Scientist: The site on this type III secretion protein from Burkholderiaceae is mostly helical, with hydrophobic side chains lying among charged ones. How does a nanobody cover the greasy parts without burying a charge that has no partner?

The target sequence is: MQPDDDDDVAQLGRAVIDSIMGDRFDEAEALLERLCVARPAARSLLIFPVAIAIRRGRPQDALHLVNGLHEDERPDLKALCLHALGDPLWHSYAVEHQDSPDPDISKAMRGLLGIERQAHGFEPAR

The starting nanobody is: DVQLVESGGGLVQAGGSLRLSCAASGFTFGFIAEYWGRQAPGKGREWVSFIFRDESIIAYASSVKGRFTISRDNAKNTLYLQMNNLKPEDTALYYCAKMQLIILGRLEFSWGQGTQVTVSS

Co-folded model of the target and the binder:
Amino acid sequence: MQPDDDDDVAQLGRAVIDSIMGDRFDEAEALLERLCVARPAARSLLIFPVAIAIRRGRPQDALHLVNGLHEDERPDLKALCLHALGDPLWHSYAVEHQDSPDPDISKAMRGLLGIERQAHGFEPAR
Amino acid sequence: DVQLVESGGGLVQAGGSLRLSCAASGFTFGFIAEYWGRQAPGKGREWVSFIFRDESIIAYASSVKGRFTISRDNAKNTLYLQMNNLKPEDTALYYCAKMQLIILGRLEFSWGQGTQVTVSS
Repeated sequence: MQPDDDDDVAQLGRAVIDSIMGDRFDEAEALLERLCVARPAARSLLIFPVAIAIRRGRPQDALHLVNGLHEDERPDLKALCLHALGDPLWHSYAVEHQDSPDPDISKAMRGLLGIERQAHGFEPAR
Repeated sequence: DVQLVESGGGLVQAGGSLRLSCAASGFTFGFIAEYWGRQAPGKGREWVSFIFRDESIIAYASSVKGRFTISRDNAKNTLYLQMNNLKPEDTALYYCAKMQLIILGRLEFSWGQGTQVTVSS
């Protein structure tokens, strides 16, 4: 039997997303592990464990994951984690990287800074 | 708000090709992934293909593997789906989606309204 892991990867990827959106975090973590077994490169996709940790109310765990990266990697995720912690360093991180030559980083930082103008000065989403 | 607009659909004979486009505007924080889905009349939604931005992981549903190719033009902020060797069973409304991580760790989808692809036999 020839293994065909692209269909399995697509099904697993969708299932991880659905479970995170449904706040089913034990299921999401199990599905993410299965995805990583099928595609080991997926272990570097910190966005999912970061999202899960923040949603569980443990943003310090999310920051720990990101702090394992080199200093100039993923400042977007680091700023997000600091923001979830209420650590004012998130703002300096966003300002520092808003003109990054990496357009994914600069757009993310400007987005984080712009989201606050619509949220009435840091009031929680209602 | 992110707005997604699909184009490139139409009526095509079996064996033909179409290239769908999904233009995004208003992109904000935390872009993670983009994908194409489709919904045939009277059927549920089906994932067609997706692409993760960070790792360039690309996956295809088995029904389209080898015939469809997902790609992205970063300069135009546009997602593409090249569809070759089209079959009547590919007839569906095709839509793109973009997933973002936003504050409080929430994942949010933005969806386009879709573009119709009809494949005649």

Colleague: We can compare variants, each against the best design so far, which we call the reference. Every structure and binding effect here is predicted by computation, not measured.

Scientist: What does E55G do in the binder's CDR2?

Colleague: It is predicted to leave binding about the same, so the reference stays. Neither glutamate nor glycine keeps a steady hold on the target.

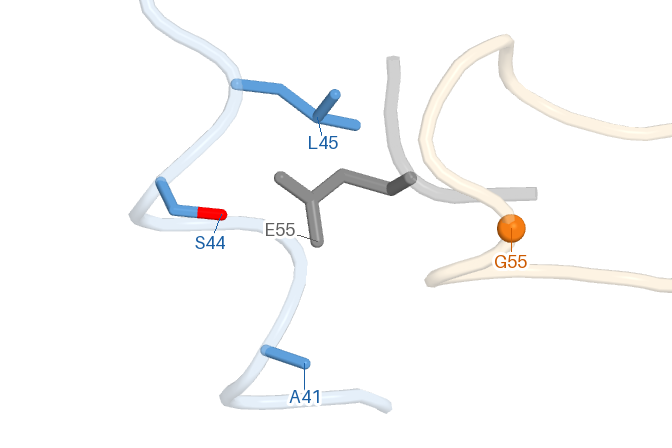
E55G near target Ala41, Ser44 and Leu45, with the old side chain gray, the new one orange and target residues blue. Here and below, any dashes link polar atoms that lie close in one sampled model; only those that persist from model to model count as bonds in the text.

Scientist: And L104Y, in CDR3?

Colleague: That swap is predicted to boost binding, and it enters the reference. Leucine only grazes target Ile54 and Arg55, whereas tyrosine rests against target His83. The benefit could come from adding the ring or from shedding the leucine.

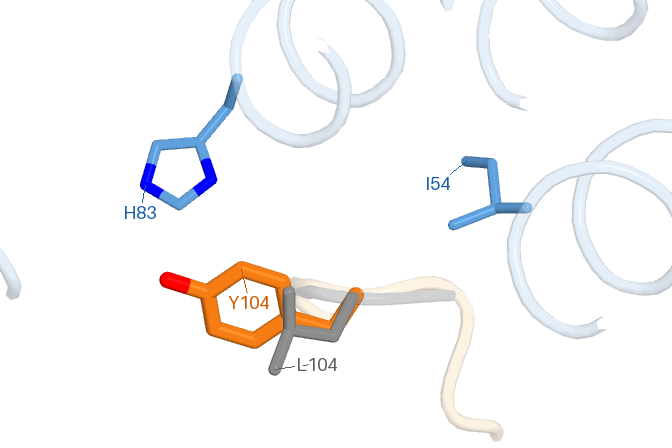
L104Y with target Ile54 and His83.

Scientist: What about I57P in CDR2?

Colleague: Little change is expected, and Ile57 stays. Proline keeps the contact with target Ala42 and adds Leu45. Elsewhere, binder Ser62 gains a hydrogen bond to target Asp7 while binder Phe27 leaves target Gly111, so gains and losses may cancel.

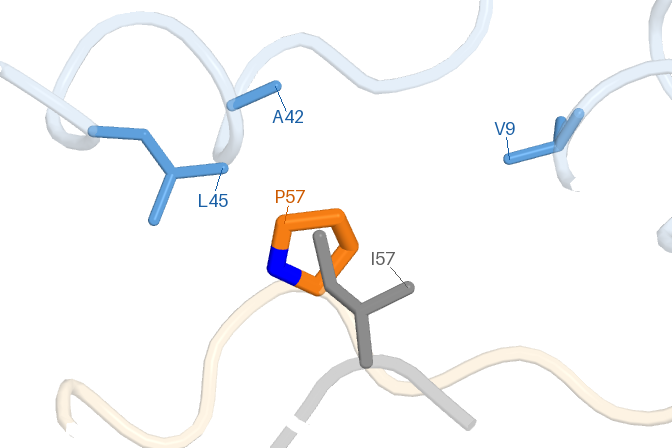
I57P with target Val9, Ala42 and Leu45.

Scientist: How does L101F fare in CDR3?

Colleague: It is expected to hurt, so we keep leucine. Both side chains sit against target Ile47, Ala51 and Leu80. Hydrogen bonds form elsewhere, but the backbone bond between binder Thr28 and target Ala108 goes. Perhaps the larger ring fits only by nudging the binder.

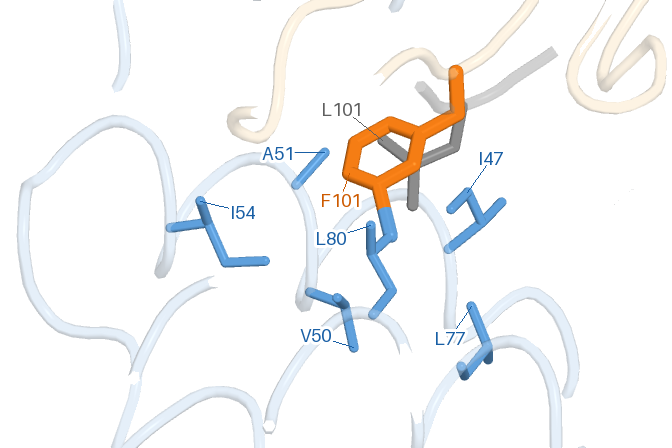
L101F among target Ile47, Ala51, Leu80 and their neighbours.

Scientist: R53G takes a charge out of CDR2. What follows?

Colleague: Predicted binding holds roughly steady, and the reference stands. Arginine forms salt bridges with target Asp76 and Asp104, while glycine just brushes target Leu45. The arginine also lies near target Arg74, whose repulsion may offset those bridges.

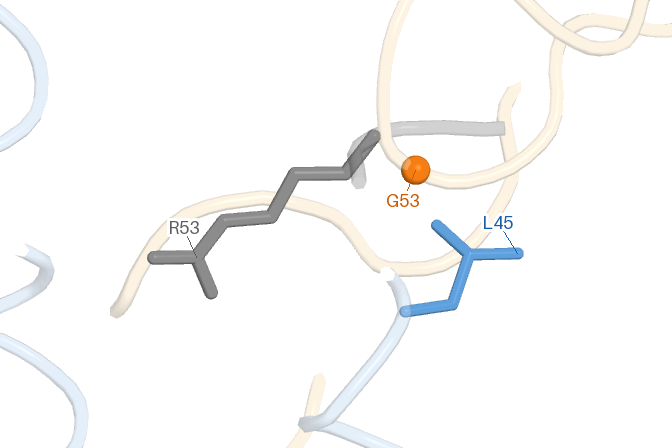
R53G near target Leu45, with the old binder laid onto the new pose.

Scientist: And reversing a CDR2 charge with E55R?

Colleague: No real difference is predicted, so Glu55 remains. Like glutamate and glycine, arginine finds no lasting partner, which probably explains this position's tolerance.

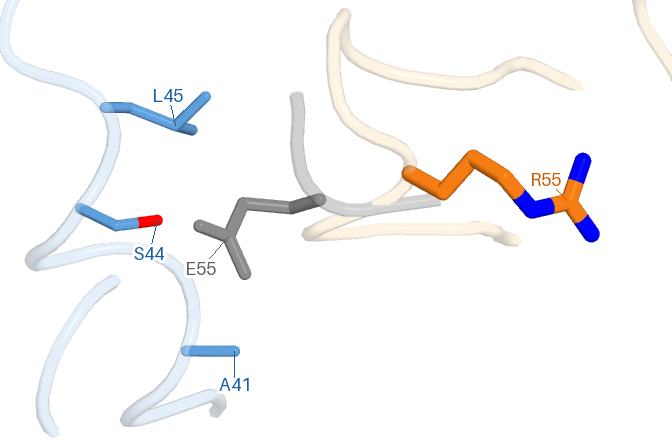
E55R near target Ala41, Ser44 and Leu45.

Scientist: What of I58N, in the same loop?

Colleague: That variant is expected to bind much as the reference does, and isn't kept. Isoleucine only skims target Asp6 and asparagine makes no stable contact, so little seems at stake.

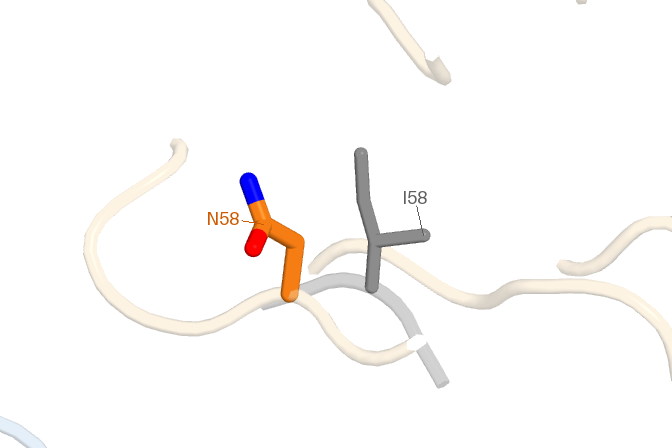
I58N, with no target residue close enough to draw.

Scientist: What happens with G26W in CDR1?

Colleague: Binding is predicted to stay level, and glycine is retained. It lightly touches target Lys107, while tryptophan settles on nothing. Binder Phe27 and Leu101 lose their respective contacts with target Gly111 and Ala51, without evident cost.

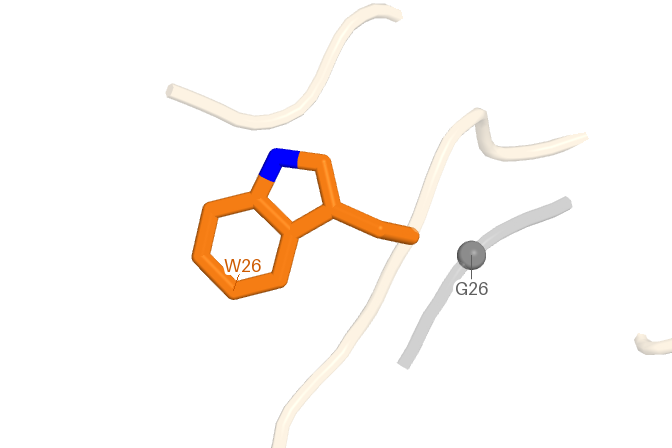
G26W, with no target residue within drawing range.

Scientist: And G105I in CDR3?

Colleague: It is predicted to diminish binding sharply, and is dropped. Glycine scarcely meets target Ala51, Ile54 and Arg55; isoleucine presses on those and Leu80. Meanwhile binder Leu101 loses target Ala51, and binder Thr28 its backbone bond to target Ala108. I infer that the added bulk crowds out a better fit.

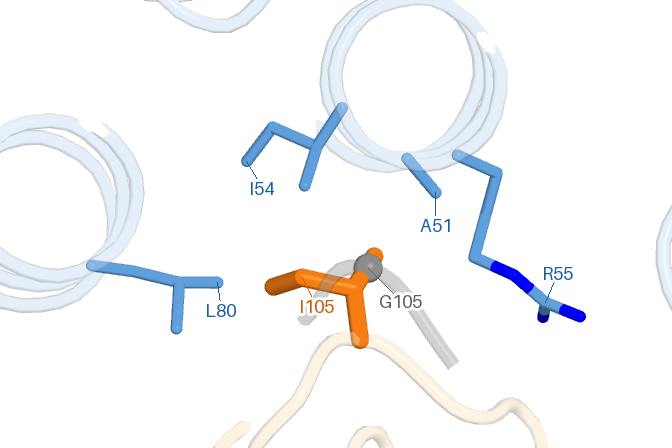
G105I with target Ala51, Ile54, Arg55 and Leu80.

Scientist: How about M99L, also in CDR3?

Colleague: This swap is expected to help, and is carried forward. Both residues lie against target Ile17, and binder Ile57 loses target Ala42, so the contacts don't explain the gain. Possibly the less flexible leucine costs less to hold in place.

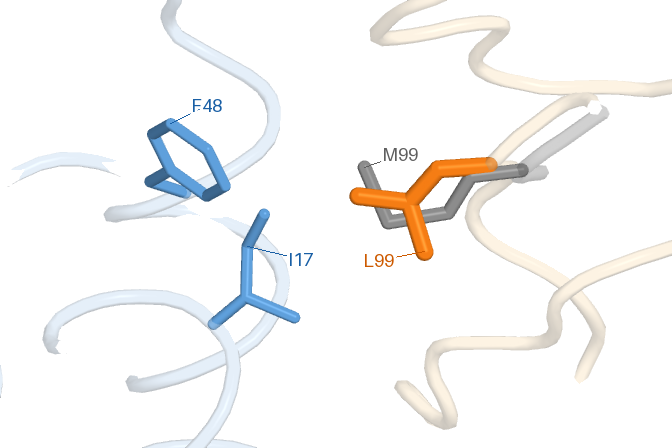
M99L with target Ile17 and Phe48.

Scientist: Suppose Y35D in CDR1 comes with G105A in CDR3?

Colleague: Together they are predicted to diminish binding, so neither stays. Aspartate gives up tyrosine's faint contact with target Ile17. Alanine leans on target Ala51, Ile54 and Arg55, while binder Leu101 loses target Ala51 and binder Tyr104 loses its backbone hydrogen bond to target Arg55. That resembles the crowding suggested for G105I, but either swap could be responsible.

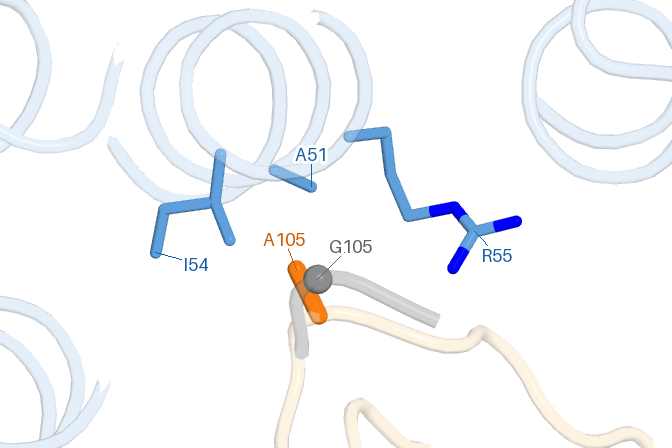
G105A with target Ala51, Ile54 and Arg55.

Scientist: What does Y104G do in CDR3?

Colleague: It leaves predicted binding about where it is, and Tyr104 stays. Glycine gives up the packing against target His83 and the backbone bond to Arg55, merely grazing target Ile54 and Arg55. The ring therefore looks dispensable, and L104Y may owe something to removing leucine.

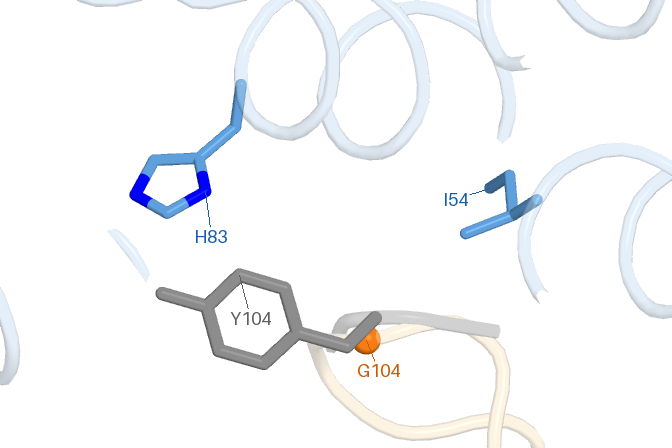
Y104G with target Ile54 and His83.

Scientist: And L107D, further along that loop?

Colleague: It is expected to hurt badly, and leucine is kept. Leucine covers target Ile17, Ile20 and Met21, whereas aspartate hardly reaches Met21. The whole binder shifts, and its Leu101 comes off target Leu80. A carboxylate is costly to strip of water, which probably makes it a poor match for this greasy patch.

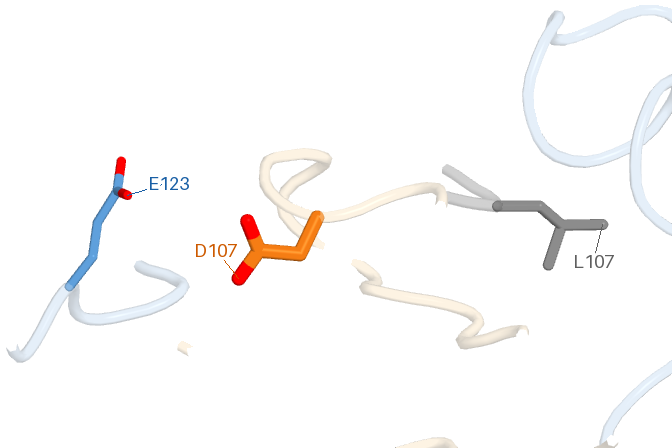
L107D with target Glu123, the old binder laid onto the new pose.

Scientist: What about G30E in CDR1 together with I103P in CDR3?

Colleague: The pair is predicted to boost binding, and this variant becomes the reference. Glycine skims target Ile47, Arg74 and Asp76; glutamate lies against target Asp104, despite the like charges there and on Asp76. Proline keeps isoleucine's contact with target Leu80 and adds Leu112 and Ile115. Broader hydrophobic cover might outweigh the repulsion, but neither swap can be credited alone.

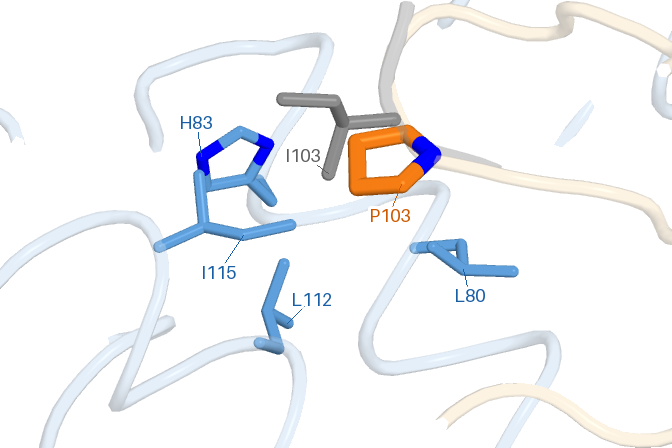
I103P with target Leu80, His83, Leu112 and Ile115.

Scientist: How does A59R in CDR2 compare?

Colleague: It is predicted to diminish binding greatly, so alanine remains. Alanine sits against target Asp6. Arginine forms a salt bridge with target Asp7 and reaches Ala10, but the binder moves and its Phe29 leaves target Ala108. The long side chain may not fit the original arrangement, whatever the salt bridge offers.

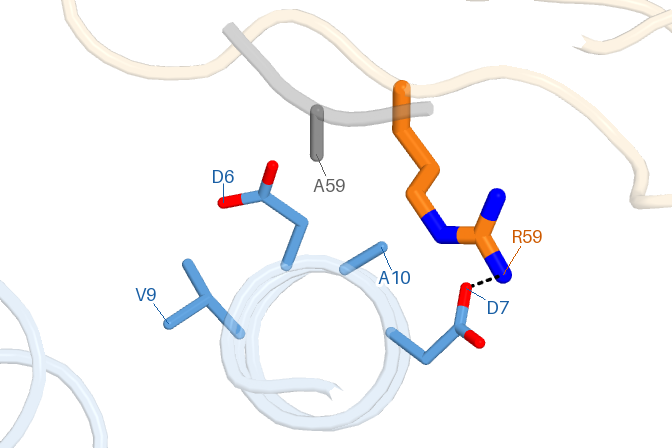
A59R with target Asp6, Asp7, Val9 and Ala10.

Scientist: What does L107F do in CDR3?

Colleague: We expect it to hurt, and the reference holds. Phenylalanine keeps target Ile20 and Met21 but trades Ile17 for Phe48 and Ala51. Binder Tyr60 also loses its backbone hydrogen bond to target Asp6. Shape seems to matter here as well as greasiness.

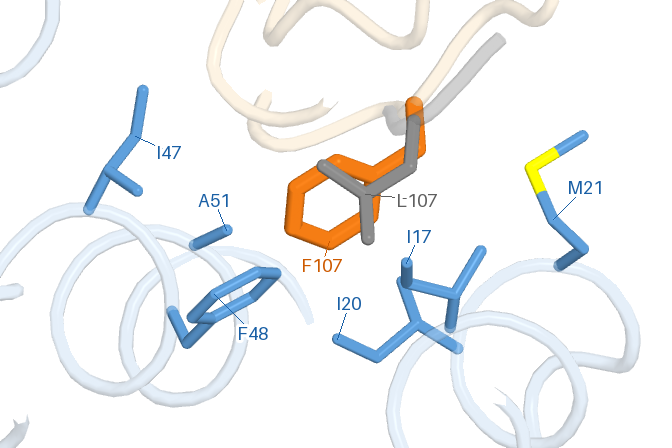
L107F with target Ile17, Ile20, Met21, Ile47, Phe48 and Ala51.

Scientist: And Y104A with L107V, both in CDR3?

Colleague: That variant is expected to hurt binding severely, and is set aside. Alanine loses tyrosine's contacts with target His83 and Ala84 and its backbone bond to Arg55. Valine holds target Met21 but not Ile17 or Ile20. Since Y104G is tolerated, I suspect valine's shorter reach, though no variant isolates it.

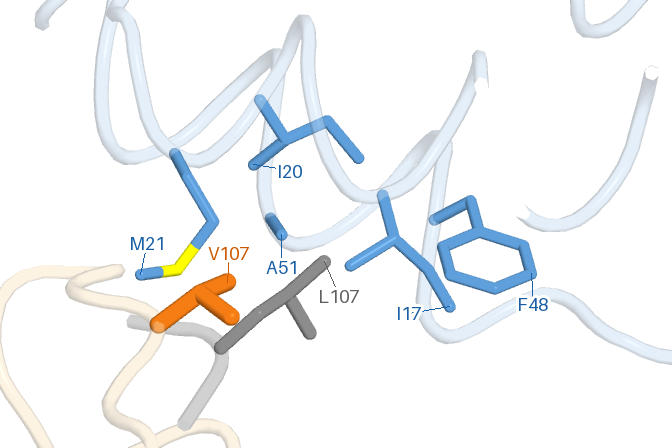
L107V with target Ile17, Ile20, Met21, Phe48 and Ala51.

Scientist: What about T28W in CDR1?

Colleague: A boost in binding is predicted, and the swap joins the reference. Threonine rests on target Gly111, tryptophan on target Lys107, where a broad ring may suit lysine's long side chain. Binder Gly26 also gains a backbone hydrogen bond to that lysine, although binder Phe27 lets go of it.

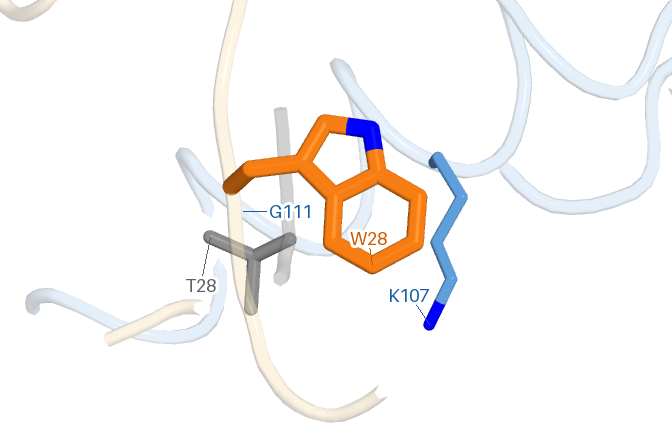
T28W with target Lys107 and Gly111.

Scientist: Which design ranks highest overall?

Colleague: The one carrying T28W, G30E, M99L, I103P and L104Y. It is predicted to bind far better than the start, and its interface is modelled with confidence.

Its sequence is: DVQLVESGGGLVQAGGSLRLSCAASGFWFEFIAEYWGRQAPGKGREWVSFIFRDESIIAYASSVKGRFTISRDNAKNTLYLQMNNLKPEDTALYYCAKLQLIPYGRLEFSWGQGTQVTVSS

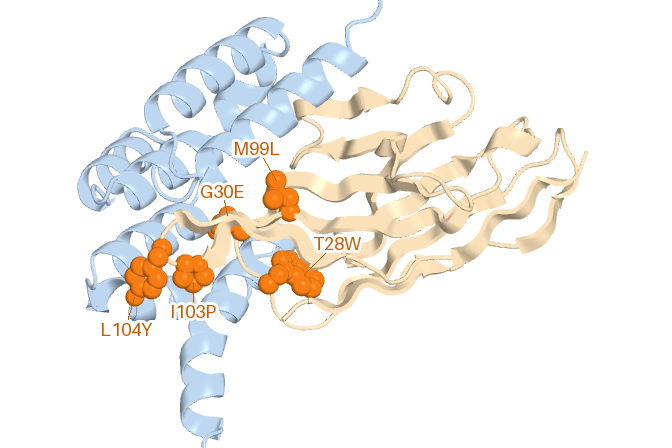
The whole final complex, target pale blue and binder pale orange, with side chains that differ from the start as orange spheres.

Scientist: So what does this target want from a binder?

Colleague: The predictions favor hydrophobic side chains of well-matched size in CDR3. Binder Leu107 covers target Ile17, Ile20 and Met21; binder Leu99 also meets Ile17; and binder Leu101 sits on target Ile47, Ala51 and Leu80. Leucine outranks the alternatives tried at each position.

They also favor binder Trp28 against target Lys107, and binder Glu30 and Pro103 as a pair. Binder position 104 accepts tyrosine or glycine, while 26, 53, 55, 57 and 58 tolerate the swaps tried.

In the binder, they argue against aspartate at 107, phenylalanine at 101 or 107, and bulk in place of Gly105 or Ala59, where new contacts appear to cost more than they bring.